# Mutating a minibinder against an Arc family DNA-binding protein

A lone histidine stands among the leucines and charged side chains of a largely helical site on this target, an Arc family DNA-binding protein from Acetobacter. The binder has 63 residues and meets the site with its second and third helices.

Target sequence: MSESDSQFRIRLPSPLKAKVEKSAADNGRSLNSEIVIRLAREPTDNGKLMDFLREEAAELEAQIPGIKWELDQAHKRLGEMITTLTETDQPVTDDKIALLQTQTRFYRARLEEAESRLRRIRRVIEE

Starting binder: VFFEEILRLAKRKSPREILKELLEEFEDNSPKPQDPDGRSDFFELEDVLFFLARVLVKIKARR

Predicted complex (target, then binder):
């Protein structure tokens, strides 16, 4: 039994966890061993970790405007549908409403996940 | 709670009128990235709009 080992819980951003899991598998090590080895390395290895996190944040920052644009387009279609319903006698089927709601909820979920992930990464970077 | 308030007001206004008013509020209050509380209310209003749209479709089908 290793009395010198201790446990703590941390949250890893999903992209970092996936990259560390891949590295651990490539090196034939457990996730825990891979993390311990990286943390025990020279201080310059911590700089590489921060550079990785900044790169992932930049990718999310680049993606989020496109997701917002898709959600905005879905909201515009929602407004057009409601205008059709309230201002005309043209039929709107329940299938059309369901399809639009599914599309809208898809982009809503993507936006919330992307922004939540970005917020978590920024918290780590800013310490 | 928000949905229940709308239904209470429905005794004074038709579903068409309520839906028009809520669409205007929805379009005026587009969420900003740095305002998560405002975003939550906005998505509740989004869900209400879809619900009321279905209600209005059912009302029109019965006529």

All structures and binding effects described here come from computer prediction, not experiment. Each step mutates the binder and is compared with the best design so far, initially the starting sequence.

## Step 1: F50→V

F50→V is predicted to be very harmful. In helix 3, the phenylalanine lies against target L78, L100, Q101 and T104, whereas valine reaches only I97 and Q101. The binder shifts, and its R16 and L19 lose contacts. Valine is probably too short to fill this largely nonpolar patch.

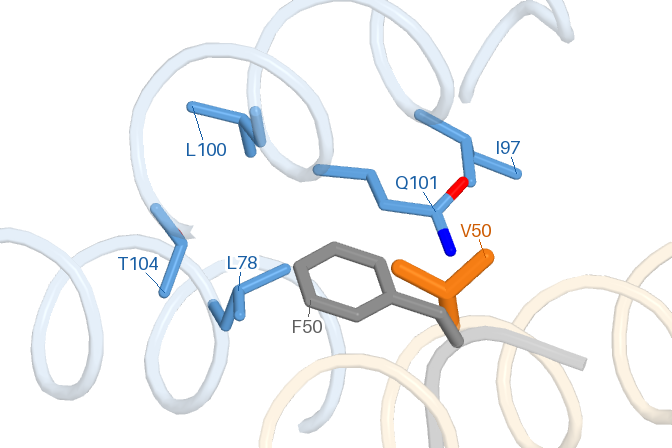
F50→V near target L78, I97, L100, Q101 and T104, with the old side chain gray, the new one orange and target residues blue. The close-ups each come from a single predicted structure, whose polar contacts are dashed; the discussion ignores those that don't recur across predictions.

## Step 2: K20→Y + V57→K

K20→Y + V57→K is far inferior by the score, and no reliable binding arrangement emerges. The original lysine, in helix 2, touches target T86 and forms a salt bridge with E87. The valine, in helix 3, rests against target L85 and I97. Either losing the charge pair or placing a charge among hydrocarbons could be responsible.

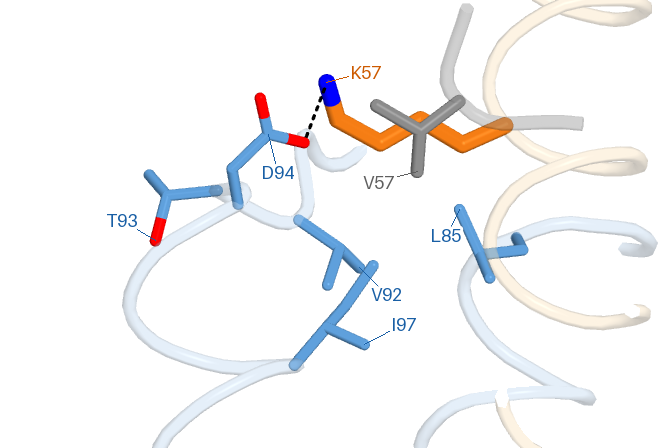
V57→K near target L85, D94 and I97.

## Step 3: R16→H + L23→W

R16→H + L23→W underperforms in silico. Both lie in helix 2. Histidine still touches target T86 but lacks arginine's hydrogen bond to its backbone. Tryptophan keeps leucine's contacts with target G79 and I82 and adds L78, while binder L49 loses L78 and I82. The large ring may crowd its neighbor, though the mutations' effects cannot be separated.

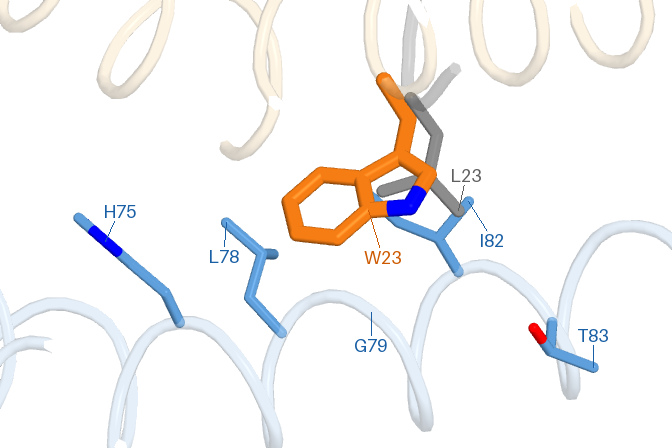
L23→W near target L78, G79 and I82.

## Step 4: E46→S

The calculation disfavors E46→S. This helix 3 glutamate hydrogen-bonds to target H75, touches T104 and forms a salt bridge with R108. Serine offers only a hydrogen bond to R108, and may be too small and polar to cover the surface beside H75.

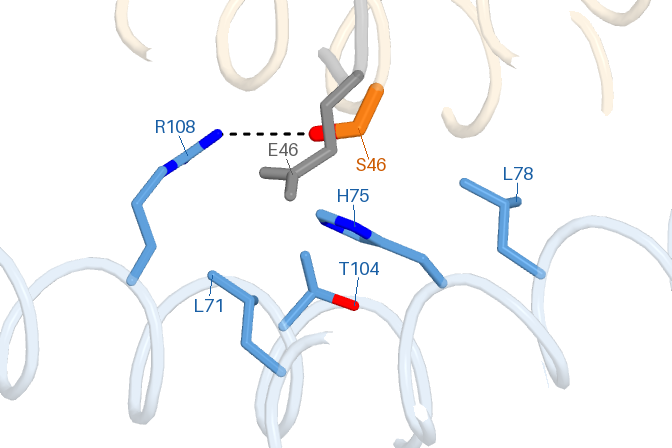
E46→S near target H75, T104 and R108.

## Step 5: F43→E

F43→E is expected to hurt. In helix 3, the ring contacts target L71, R108 and E112, and the residue's backbone hydrogen-bonds to R108. Glutamate gains a salt bridge with R108, but binder D47 loses its own. The new acid also gives up L71 and approaches the like charge of E112, apparently a poor exchange.

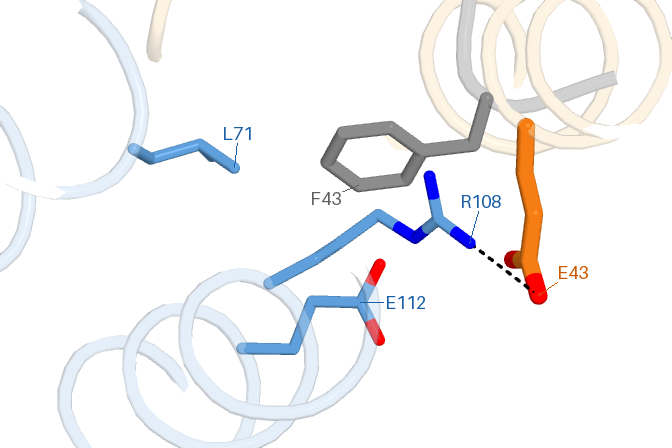
F43→E near target L71, R108 and E112.

## Step 6: F26→Y

F26→Y is strongly disfavored by the calculation, which cannot place the binder with confidence. The helix 2 phenylalanine leans against target H75. Tyrosine adds only a hydroxyl, which may lack room or a partner, but the contacts do not establish the cause.

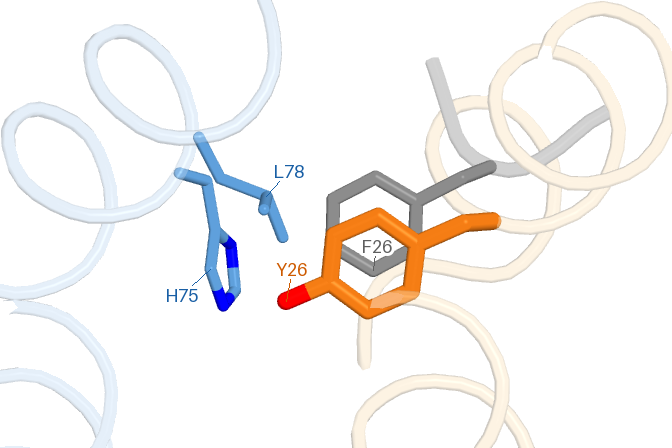
F26→Y near target H75 and L78.

## Step 7: R54→V

R54→V is predicted to be very harmful, leaving the binder's position uncertain. From helix 3, arginine lies along target I97 and hydrogen-bonds to Q101. Valine has neither that reach nor a polar tip, and is also less suited to a helix, any of which could matter.

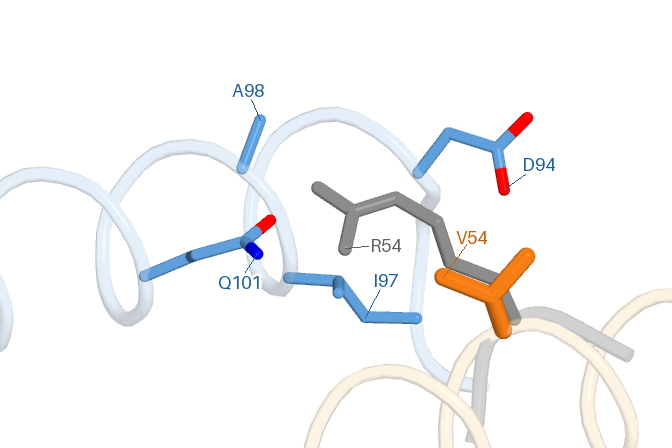
R54→V near target D94, I97, A98 and Q101.

## Step 8: R16→Y

R16→Y underperforms badly in silico. Like histidine earlier, tyrosine touches target T86 without making the backbone hydrogen bond, and binder L23 also loses target G79. Arginine's flexible, hydrogen-donating side chain seems better suited here, although that does not explain why this step fares worse than step 3.

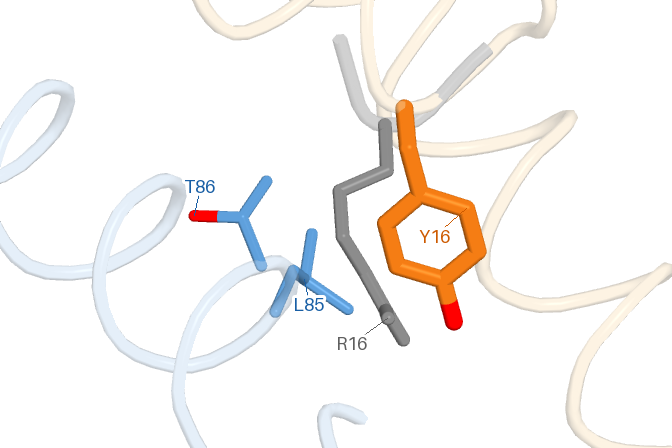
R16→Y near target L85 and T86.

## Step 9: K20→Y + L56→W

K20→Y + L56→W is expected to hurt greatly and yields no dependable model of the complex. The salt bridge to target E87 is again removed, while a bulky ring replaces the helix 3 leucine that touches target L85. Sharing K20→Y with step 2 makes that mutation suspect, but it is never tested alone.

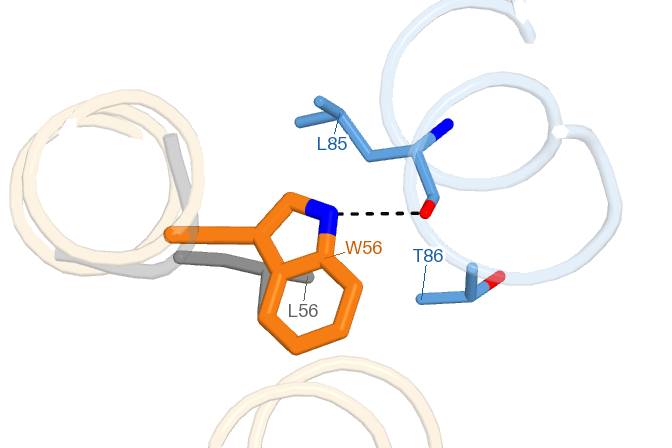
L56→W near target L85 and T86.

## Step 10: P33→Q

P33→Q is predicted to be helpful. The helix 2 proline only grazes target K68, whereas glutamine hydrogen-bonds to target D72 and H75. Its amide can both donate and accept hydrogen bonds, which plausibly suits this polar pair. Binder Q34 also gains a hydrogen bond to target K68, and binder F26 and R39 reach target L78 and L111, respectively. The mutation is carried forward.

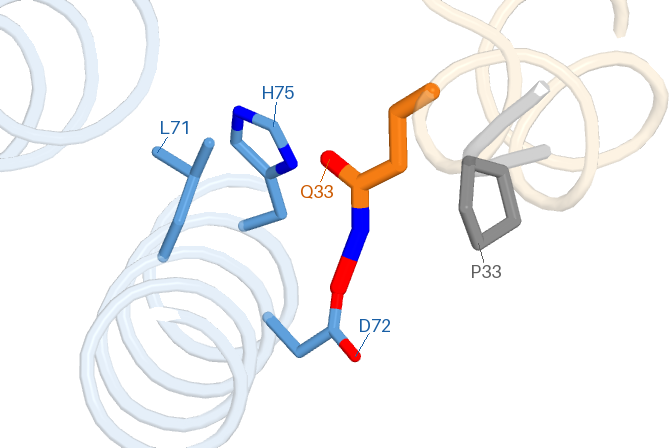
P33→Q near target L71, D72 and H75, with the old binder overlaid on the new pose.

## Step 11: F43→S

F43→S is inferior by the score to the design carrying Q33. Serine retains contact with target R108 but loses L71 and E112, and binder Q34 no longer bonds to target K68. Together with the glutamate result, this suggests that the position needs nonpolar bulk.

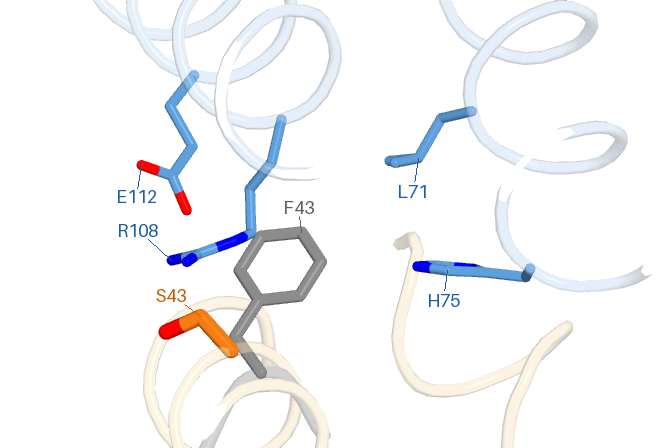
F43→S near target L71, H75, R108 and E112.

## Step 12: F50→V

With Q33 present, F50→V is heavily disfavored by the calculation. Valine again trades target L78, L100 and T104 for I97, and the binder moves, this time separating its K20 from target T86 and E87. The added hydrogen bonds elsewhere apparently cannot compensate for the missing ring.

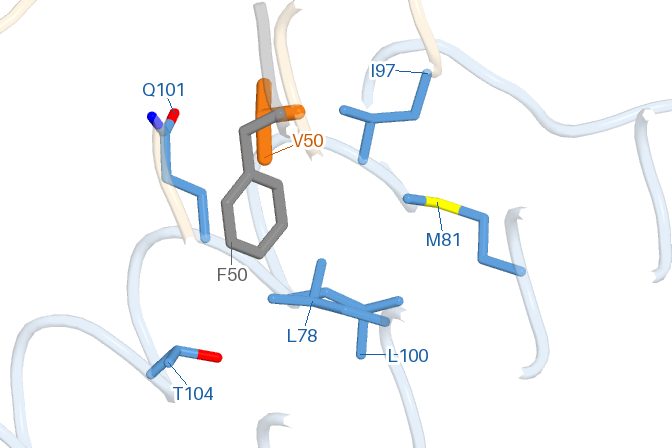
F50→V near target L78, I97, L100, Q101 and T104.

## Step 13: F2→L

F2→L is predicted to be harmless, scoring about the same. Neither side chain at this helix 1 position makes steady contact with the target. Binder Q33 loses its hydrogen bond to target H75 without an evident penalty. The mutation is not kept.

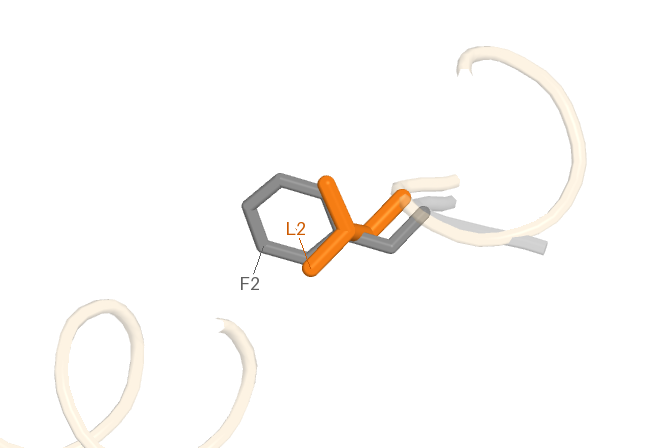
F2→L, with no target residue close enough to be drawn.

## Step 14: Q34→Y + S40→E

Q34→Y + S40→E outperforms the best design so far in silico. In helix 2, tyrosine replaces a hydrogen bond to target K68 with close packing, and a ring can suit lysine's long hydrocarbon stem. Position 40, in helix 3, has no steady target contact before or after. Binder R39 also no longer sits near K68, perhaps easing repulsion. Neither mutation can be credited alone, and both are carried forward.

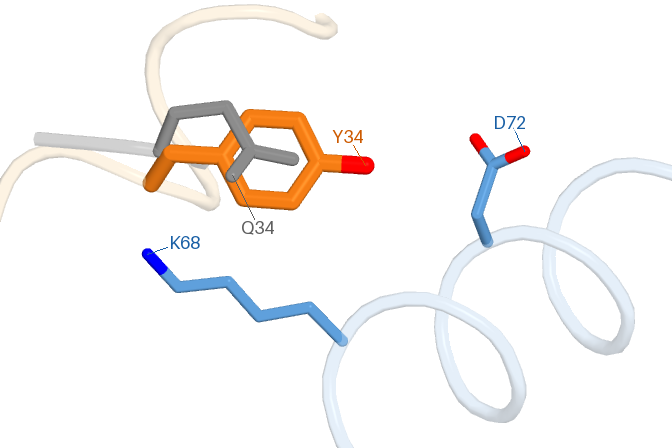
Q34→Y near target K68 and D72.

## Step 15: E46→V

E46→V is favored by the calculation. Valine gives up glutamate's hydrogen bond to target H75, contact with T104 and salt bridge with R108, and simply rests against H75. Binder Q33 and Y34 gain hydrogen bonds to target D72, while some contacts elsewhere lapse, including binder D47's salt bridge with target R105.

Serine and valine both remove the charge, yet their outcomes are opposite. The difference may be that valine supplies a nonpolar surface for the histidine ring. V46 is carried forward.

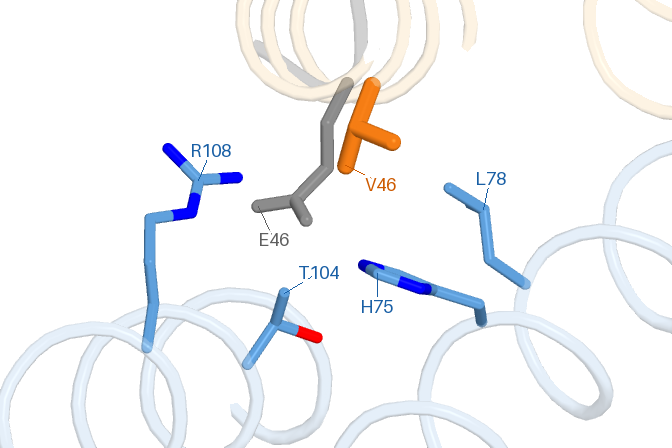
E46→V near target H75, L78, T104 and R108.

## Step 16: F43→S

In the design carrying V46, F43→S is expected to hurt severely. The phenylalanine now contacts target L71, H75 and R108. Serine touches and hydrogen-bonds to R108 alone, and binder Q33 and Y34 lose their bonds to target D72. The ring may help hold this end of the interface in position, which would explain the larger penalty than in step 11.

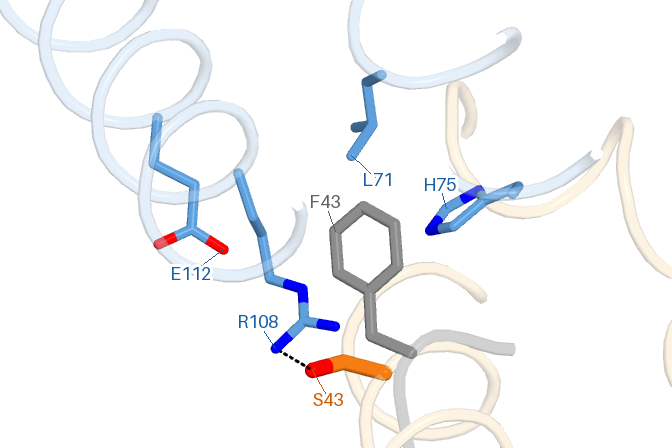
F43→S near target L71, H75, R108 and E112.

## The final design

The best design overall comes from step 15 and carries P33→Q + Q34→Y + S40→E + E46→V. It is far superior to the start by the score, and its interface is predicted with confidence.

Final binder: VFFEEILRLAKRKSPREILKELLEEFEDNSPKQYDPDGREDFFELVDVLFFLARVLVKIKARR

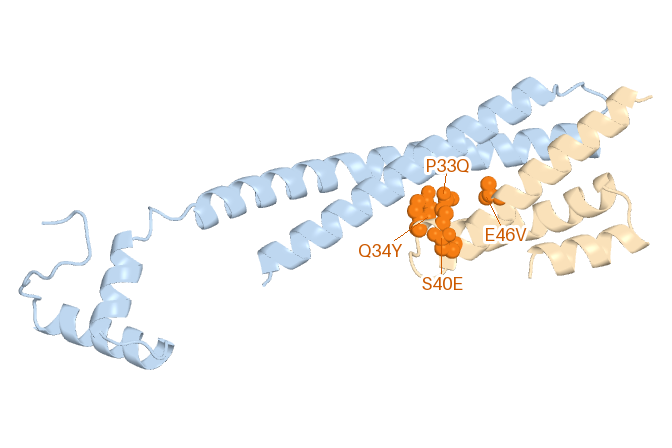
The whole final complex, with the target pale blue, the binder pale orange and side chains that differ from the start as orange spheres.

## What this target wants from a binder

The predictions favor nonpolar cover around target H75, supplied by binder F26, F42, F43 and V46, and a large ring at binder position 50 against target L78, I97, L100 and T104. Binder L19, L23, L49 and V57 extend the hydrophobic surface toward target I82 and L85, although none is tested alone.

Around this core, the predictions favor polar side chains with reach: binder Q33 toward target D72 and H75, R16 toward the backbone of T86, and R54 toward D94 and Q101. Binder Y34 beside target K68 and D72, and K20 beside target E87, are supported only by paired mutations.

The calculations argue against serine or glutamate at binder position 43, serine at 46, valine at 50 or 54, and tyrosine at 16 or 26. A salt bridge is no guarantee of stronger predicted binding: near target H75 and R108, a well-fitted nonpolar side chain is favored over glutamate at both binder positions 43 and 46.